# Fitting a nanobody to acylphosphatase

A glutamate on a helix of acylphosphatase from Colwellia psychrerythraea sits cupped by the CDR2 loop of a designed nanobody. Other acidic residues lie to one side of it, and a hydrophobic patch lies to the other.

Target sequence: MNVSYIAHISGRVQGVYFRASSQQQAIEYSLSGYARNLADGDVEVLLCGDEENIEKMLLWLAHGPEQAKVTEIQHEKVPWQEHHFFSIG

Starting nanobody: DVQLVESGGGLVQPGGSLRLSCAASGRGVSLYALGWFRQAPGKEREFIGAIRPISGRTYYAVSEKGRFTISRDNSKNTLYLQMNSLRPEDTAVYYCAALDPELPYSESGKNDYWGQGTLVTVSS

Backbone model:
């Protein structure tokens, strides 16, 4: 079942390889979408693909890579968005 | 960290019903699968079933066919176990667990969290 979720990750999440690590993990879970830094210091991640793989990815995002410190994660199902890759931007 | 508190255990007669609750709290708790296990004295901990955090798909151990139902109230972050047609062999300490959705629910994984358990005694 192909769905899209958007996640908003807060904490020390910029400048700690968060987006690059997210891309690696999303590829491993066969997810497309994007990870991008927001002006307020947070990271926005769009996840597109199988809902159970998105579940795994969301828990991964709640912890992040070793250098990150995630303090809050919010997520929401959004209308399906077609993406062919997982980009960083 | 995730915290889990079971309640609802007690003494029940064979053939009776009982509903267990597990209050889940903590950062990111909504992203964990939640499940029920039990352990009778002198036996290994036994998987009963689990519910995935987002899809809501439930999984049950084959041995629990039709008698037990797992449900989750996301607005309260509460997991339930409805047990019907109870038998003396269902006597055990029942545990709630928060499980990584990456791993099979019948096995422990990294970052699993466990409650302290609630005793269910089924006796005539």
């Amino acid at each position: 079942m192909n769905v899209s979720y958007i996640a908003h990750i807060s904490g020390r999440v910029q400048g700690v390889y968060f987006r690059a690590s997210s891309q690696q993990q999303a590829i491993e879970y066969s997810l497309s979408g994007y990870a991008r830094n927001l002006a307020d210091g947070d990271v926005e991640v769009l996840l597109c693909g199988d809902e159970e793989n998105i579940e795994k990815m969301l828990l991964w995002l709640a912890h992040g890579p070793e250098q990150a410190k995630v303090t809050e994660i919010q997520h929401e199902k959004v209308p399906w968005q077609e993406h062919h890759f997982f980009s960083i931007g | 960290d995730v915290q889990l508190v079971e309640s609802g255990g007690g003494l029940v007669q064979p053939g009776g019903s009982l509903r267990l609750s597990c209050a889940a709290s903590g950062r990111g708790v909504s992203l964990y699968a939640l499940g029920w296990f039990r352990q009778a004295p002198g036996k290994e901990r036994e998987f009963i079933g689990a519910i995935r955090p987002i899809s809501g798909r439930t999984y049950y151990a084959v041995s629990e066919k039709g008698r037990f139902t797992i449900s989750r109230d996301n607005s309260k972050n509460t997991l339930y176990l409805q047990m019907n047609s109870l038998r003396p062999e269902d006597t055990a300490v029942y545990y709630c667990a928060a499980l990584d959705p990456e791993l099979p629910y019948s096995e422990s994984g990294k970052n699993d969290y466990w409650g302290q358990g609630t005793l269910v005694t089924v006796s005539s």

All structures and binding outcomes here are computed, and none has been measured in the lab. Numbering is sequential along each chain and follows no antibody scheme. Every mutation is in the nanobody, and each mutant is built on and compared with the running best, initially the starting design.

## 1. Y32G

Problem: Tyr32 in CDR1 rests against the target's Leu59. What happens when Y32G removes its side chain?

Solution: Predicted affinity falls sharply, and the starting design stays. No reliable binding pose emerges. Glycine probably leaves the leucine uncovered and may also loosen the loop.

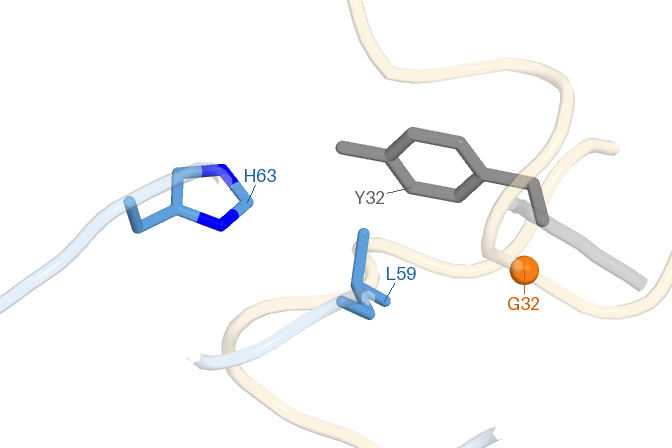
Y32G overlaid on the earlier pose, with the old side chain gray, the new residue orange, and target Leu59 and His63 blue. Each close-up shows one of several predicted models, with close polar atoms joined by dashes; the description keeps to bonds found in a majority of the models.

## 2. Y32F and D100H

Problem: Tyr32 and CDR3's Asp100 both touch target Leu59. How do Y32F and D100H fare together?

Solution: The mutant is a poorer predicted binder and is set aside. Both new residues still meet Leu59, so the contacts do not explain the decline.

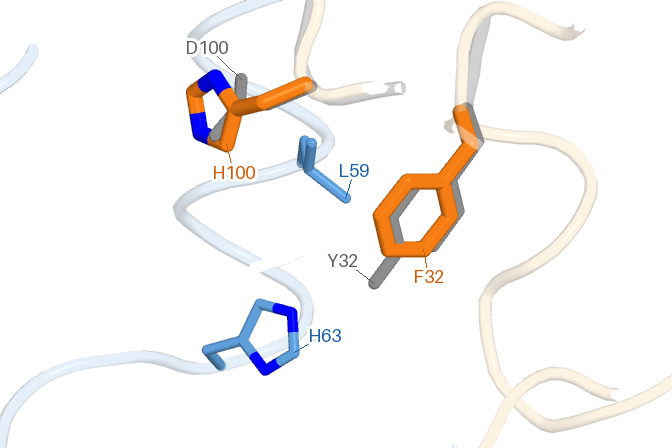
Y32F and D100H beside target Leu59 and His63.

## 3. L31E and R57H

Problem: Leu31 in CDR1 nestles against target Leu58, Leu59 and Ile73, while Arg57 in CDR2 forms a salt bridge with target Glu52. What do L31E and R57H do?

Solution: They are predicted to diminish binding greatly and are dropped. The pose is uncertain. A charge on the hydrophobic patch, a weakened salt bridge, or both could be responsible.

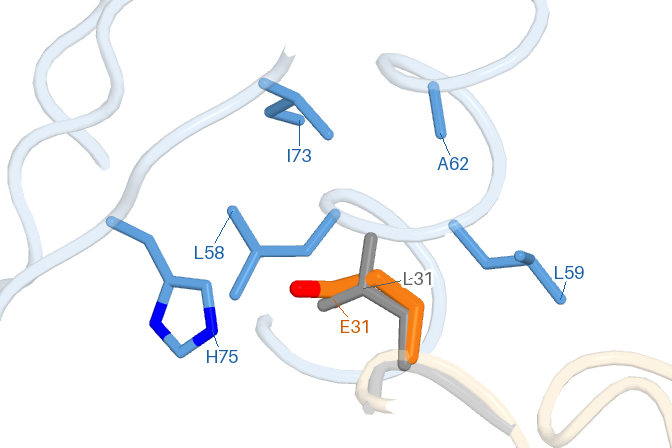
L31E overlaid on the earlier pose near target Leu58, Leu59 and Ile73.

## 4. L31Y and S55K

Problem: Leu31 covers that hydrophobic patch, and Ser55 in CDR2 hydrogen-bonds to target Glu55 through backbone and side chain. What follows from L31Y with S55K?

Solution: Predicted affinity decreases steeply, so neither is kept. The model cannot place the nanobody reliably. Either larger side chain may crowd the interface, even though lysine's charge complements the glutamates.

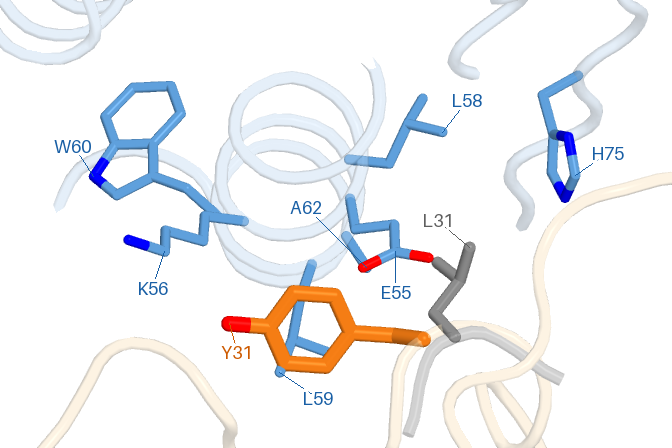
L31Y overlaid on the earlier pose near target Leu58, Leu59 and Ala62.

## 5. I54L

Problem: Ile54 in CDR2 lies against target Tyr5, Glu51 and Glu55, with a backbone hydrogen bond to Glu55. Does moving its branch point with I54L matter?

Solution: Predicted affinity rises, and this mutant becomes the running best. Leu54 keeps the same partners, so the contacts offer no clear reason. Branching farther from the backbone may let it settle more comfortably.

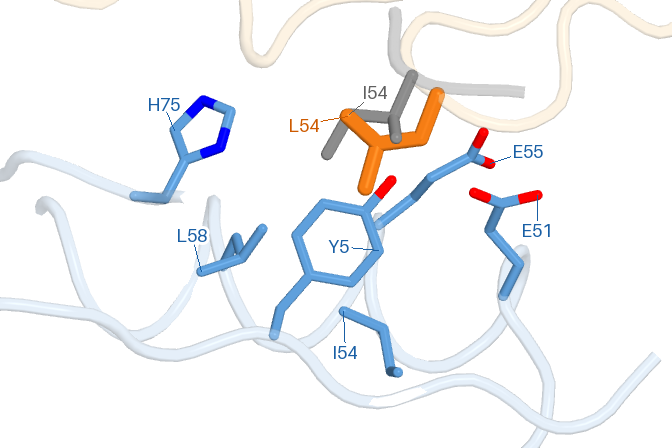
I54L among target Tyr5, Glu51 and Glu55.

## 6. S30G and D112N

Problem: Ser30 in CDR1 hydrogen-bonds to target His75, while Asp112 in CDR3 has no lasting target contact. What comes of S30G with D112N?

Solution: The pair is predicted to boost binding, and both carry forward. Neither new residue holds onto the target, and the nanobody's Ser55 loses its side-chain bond to target Glu55. The contacts leave the gain unexplained, though loop flexibility or reduced negative charge might contribute.

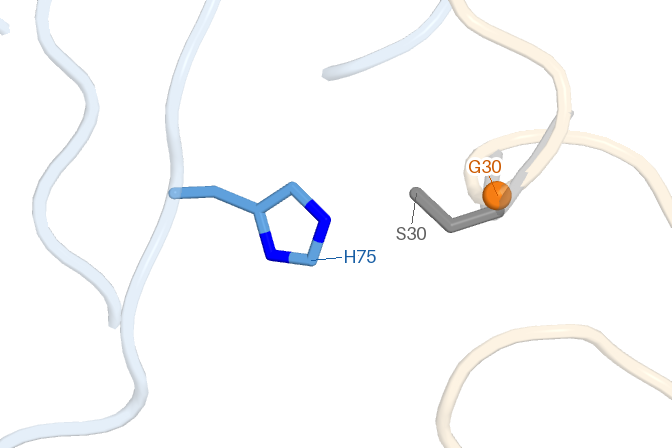
S30G beside target His75.

## 7. N111E

Problem: Asn111 in CDR3 only grazes target Leu59 and His63. How does the acidic replacement N111E do?

Solution: Predicted affinity falls, and Asn111 stays. Glu111 does gain a hydrogen bond to His63, but that may not repay the cost of drawing a charge out of water beside a leucine.

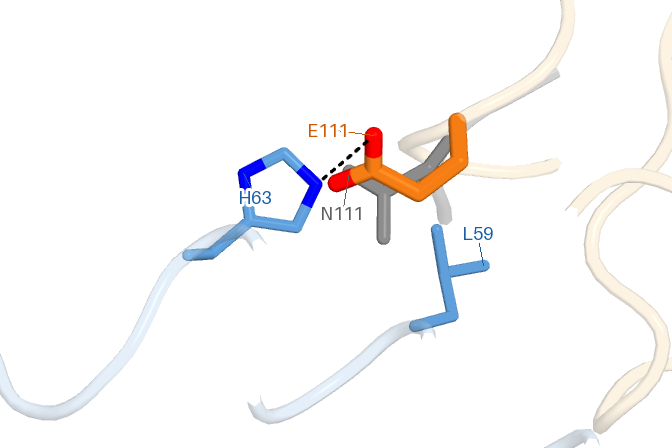
N111E with target Leu59 and His63.

## 8. Y32F and L54N

Problem: Tyr32 leans on target Leu59, and Leu54 on target Tyr5, Glu51 and Glu55. What is the effect of Y32F plus L54N?

Solution: This is a far poorer predicted binder, and it is discarded. Its placement is unresolved. Polar asparagine may lose leucine's packing, although the missing tyrosine hydroxyl could also matter.

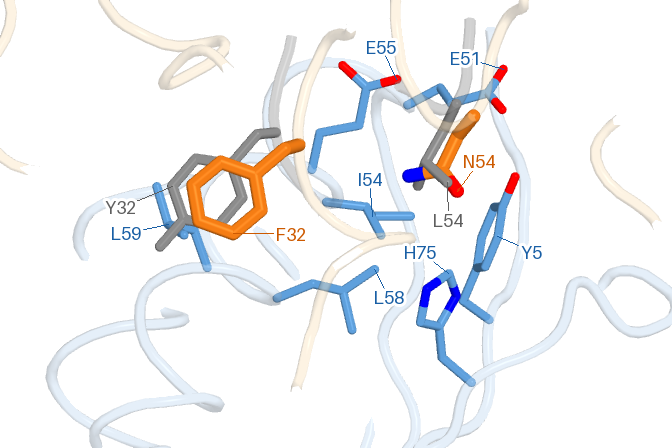
L54N and Y32F with target Tyr5, Glu51, Glu55 and Leu59.

## 9. S55N and N111R

Problem: Ser55 now hydrogen-bonds to target Glu52 and, through its backbone, Glu55. Asn111 skims target Leu59 and His63. Where do S55N and N111R lead?

Solution: Predicted affinity decreases, leaving the running best unchanged. Arg111 settles against Leu59 and His63, and the nanobody's Leu54 reaches target Leu58, but Asn55 merely brushes target Glu51 and Glu55. Losing serine's hydrogen bonds may outweigh the added packing.

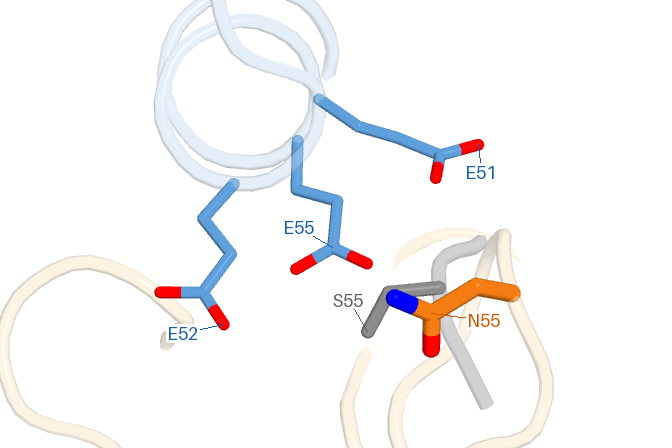
S55N near target Glu51, Glu52 and Glu55.

## 10. E102A and Y105R

Problem: In CDR3, Glu102 hydrogen-bonds to target Tyr29 and touches target Lys56, while Tyr105 makes no consistent contact. How do E102A and Y105R perform?

Solution: The mutant is a better predicted binder, and both mutations join the running best. Ala102 still meets Lys56 but gives up the hydrogen bond, and Arg105 finds no steady partner. Both make the nanobody more positive, which plausibly suits this acidic site, but their effects cannot be separated.

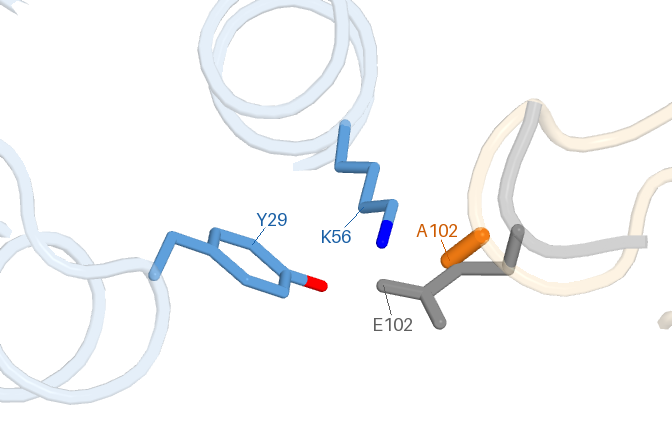
E102A beside target Tyr29 and Lys56.

## 11. R52K

Problem: Arg52 in CDR2 lies along target Glu52 and Glu55, forming salt bridges with both. What does R52K, which preserves the charge, do?

Solution: Predicted affinity falls a long way, so Arg52 remains. Lysine touches both glutamates but bridges only to Glu52. Arginine's broad guanidinium group probably spans the pair as a single amine cannot.

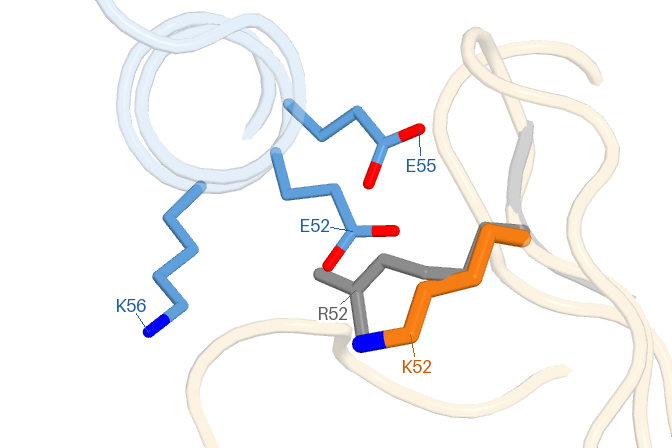
R52K with target Glu52, Glu55 and Lys56.

## 12. P53Y and S55R

Problem: In CDR2, Pro53 presses against target Glu55, and Ser55 hydrogen-bonds to target Glu52 and Glu55. What happens with P53Y and S55R?

Solution: A large decrease in predicted affinity rules the pair out. No dependable pose forms. Bulky residues may distort a turn that fits closely around Glu55.

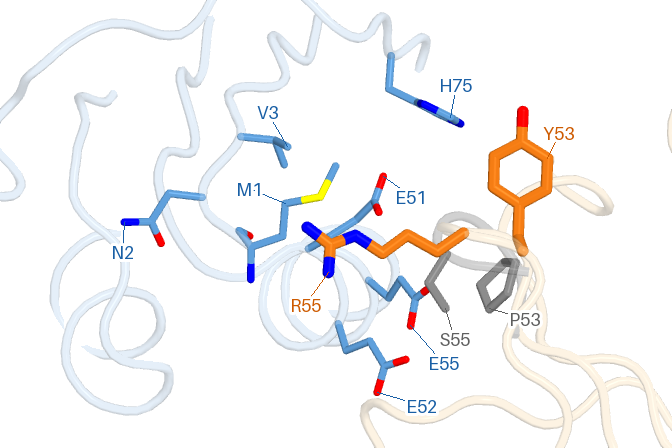
S55R and P53Y overlaid on the earlier pose near target Glu51, Glu52 and Glu55.

## 13. L31D and L54V

Problem: Leu31 contacts target Leu58 and Leu59, and Leu54 contacts target Tyr5, Glu51 and Glu55. How does shortening both with L31D and L54V play out?

Solution: The combination is predicted to diminish binding severely and is not retained. The binding geometry is unclear. Aspartate probably suits the hydrophobic patch poorly, and valine may lack leucine's reach.

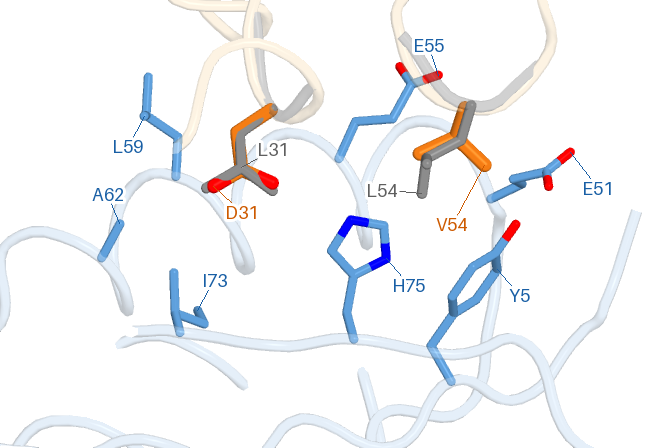
L54V and L31D overlaid on the earlier pose near target Tyr5, Glu55, Leu59 and Ile73.

## 14. R27L and L31W

Problem: Arg27 in CDR1 touches target Thr71 and hydrogen-bonds to its backbone, while Leu31 sits on target Leu58 and Leu59. What do R27L and L31W bring?

Solution: Predicted affinity decreases greatly, and both are rejected. Trp31 extends to target Ala62, Ile73 and His75, hydrogen-bonding to the last, while Leu27 hardly reaches Thr71. The lost arginine bond or strain from the large ring may outweigh those additions.

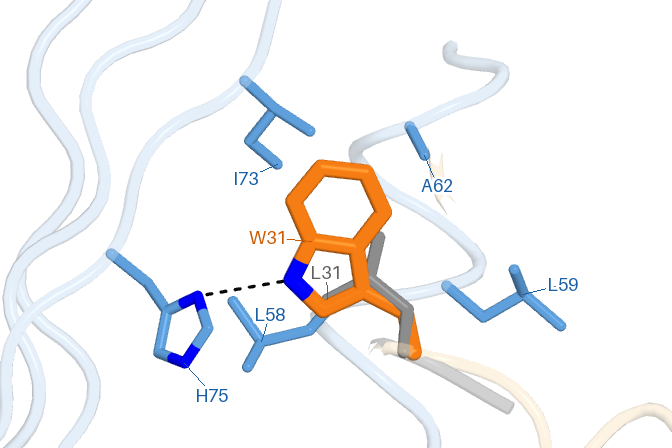
L31W among target Leu58, Leu59, Ala62, Ile73 and His75.

## 15. P101L

Problem: Pro101 in CDR3 fits against target Glu55, Lys56 and Leu59. How does P101L compare?

Solution: It is a much poorer predicted binder, so proline stays. Leu101 only brushes Lys56 and Leu59, and the nanobody's Arg27 loses its bond to target Thr71. Proline's compact, rigid ring probably helps seat the nanobody on the helix.

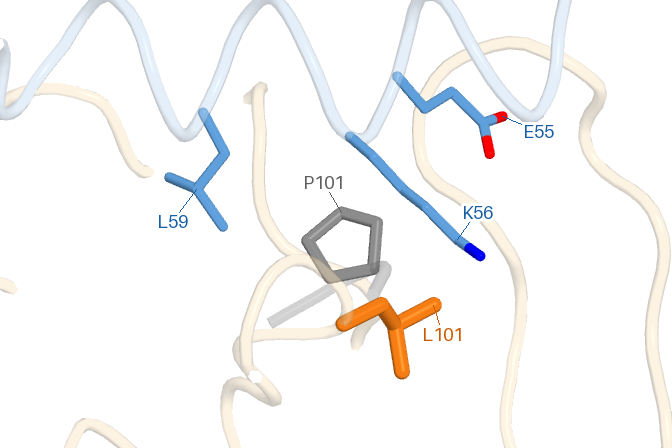
P101L beside target Glu55, Lys56 and Leu59.

## 16. R52Q and L54Y

Problem: Arg52 pairs with target Glu52 and Glu55, and Leu54 lies against target Tyr5, Glu51 and Glu55. What results from R52Q with L54Y?

Solution: Predicted affinity falls heavily, and the running best stands. The modelled complex is unreliable. Neutral glutamine cannot form salt bridges, and tyrosine may be too large for leucine's niche.

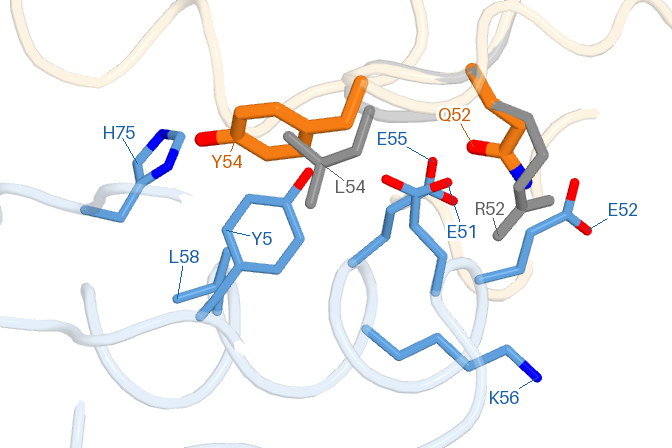
L54Y and R52Q overlaid on the earlier pose near target Tyr5, Glu51, Glu52 and Glu55.

## 17. R52L and P53N

Problem: Arg52 bridges target Glu52 and Glu55, and Pro53 touches the latter. How do R52L and P53N fare?

Solution: Together they are predicted to diminish binding sharply, and neither is adopted. Leu52 touches only Glu52. Asn53 gains a backbone bond to Glu55 and the nanobody's Arg57 leans on Glu52, but its Ser55 loses bonds to both glutamates. Disruption of this polar network is the likely cause.

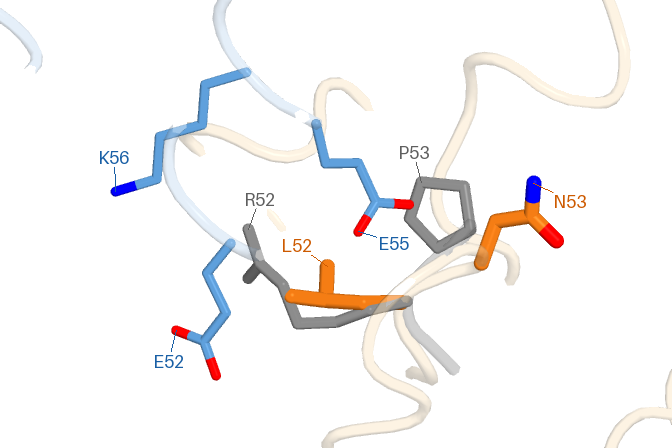
R52L and P53N with target Glu52, Glu55 and Lys56.

## What this target wants

The overall best is mutant 10, which carries S30G, I54L, E102A, Y105R and D112N and is a far better predicted binder than the start.

Final nanobody: DVQLVESGGGLVQPGGSLRLSCAASGRGVGLYALGWFRQAPGKEREFIGAIRPLSGRTYYAVSEKGRFTISRDNSKNTLYLQMNSLRPEDTAVYYCAALDPALPRSESGKNNYWGQGTLVTVSS

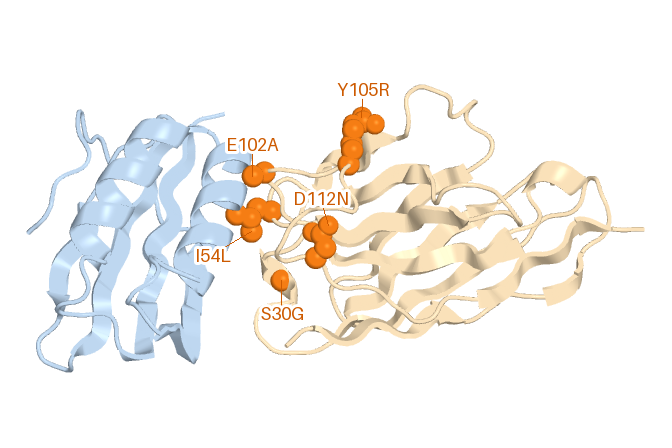
The final complex, with the target pale blue, the nanobody pale orange, and side chains that differ from the start as orange spheres.

Around target Glu52 and Glu55, the predictions favor a CDR2 with arginine at 52, leucine at 54 and a small hydrogen-bonding serine at 55, supported by Pro53 and Arg57. Around target Leu59, they favor a medium-sized hydrophobic Leu31, aromatic Tyr32 and compact Pro101 on the nanobody, with Arg27 reaching target Thr71 at the edge. A more positive nanobody also appears to suit the site, though that inference rests mostly on paired mutations.

The predictions disfavor lysine at 52, glycine at 32, leucine at 101 and glutamate at 111. Acidic or bulky residues at 31 and larger ones at 55 also look best avoided, although they appear only alongside other mutations. Extra contacts alone do not ensure higher predicted affinity on this surface.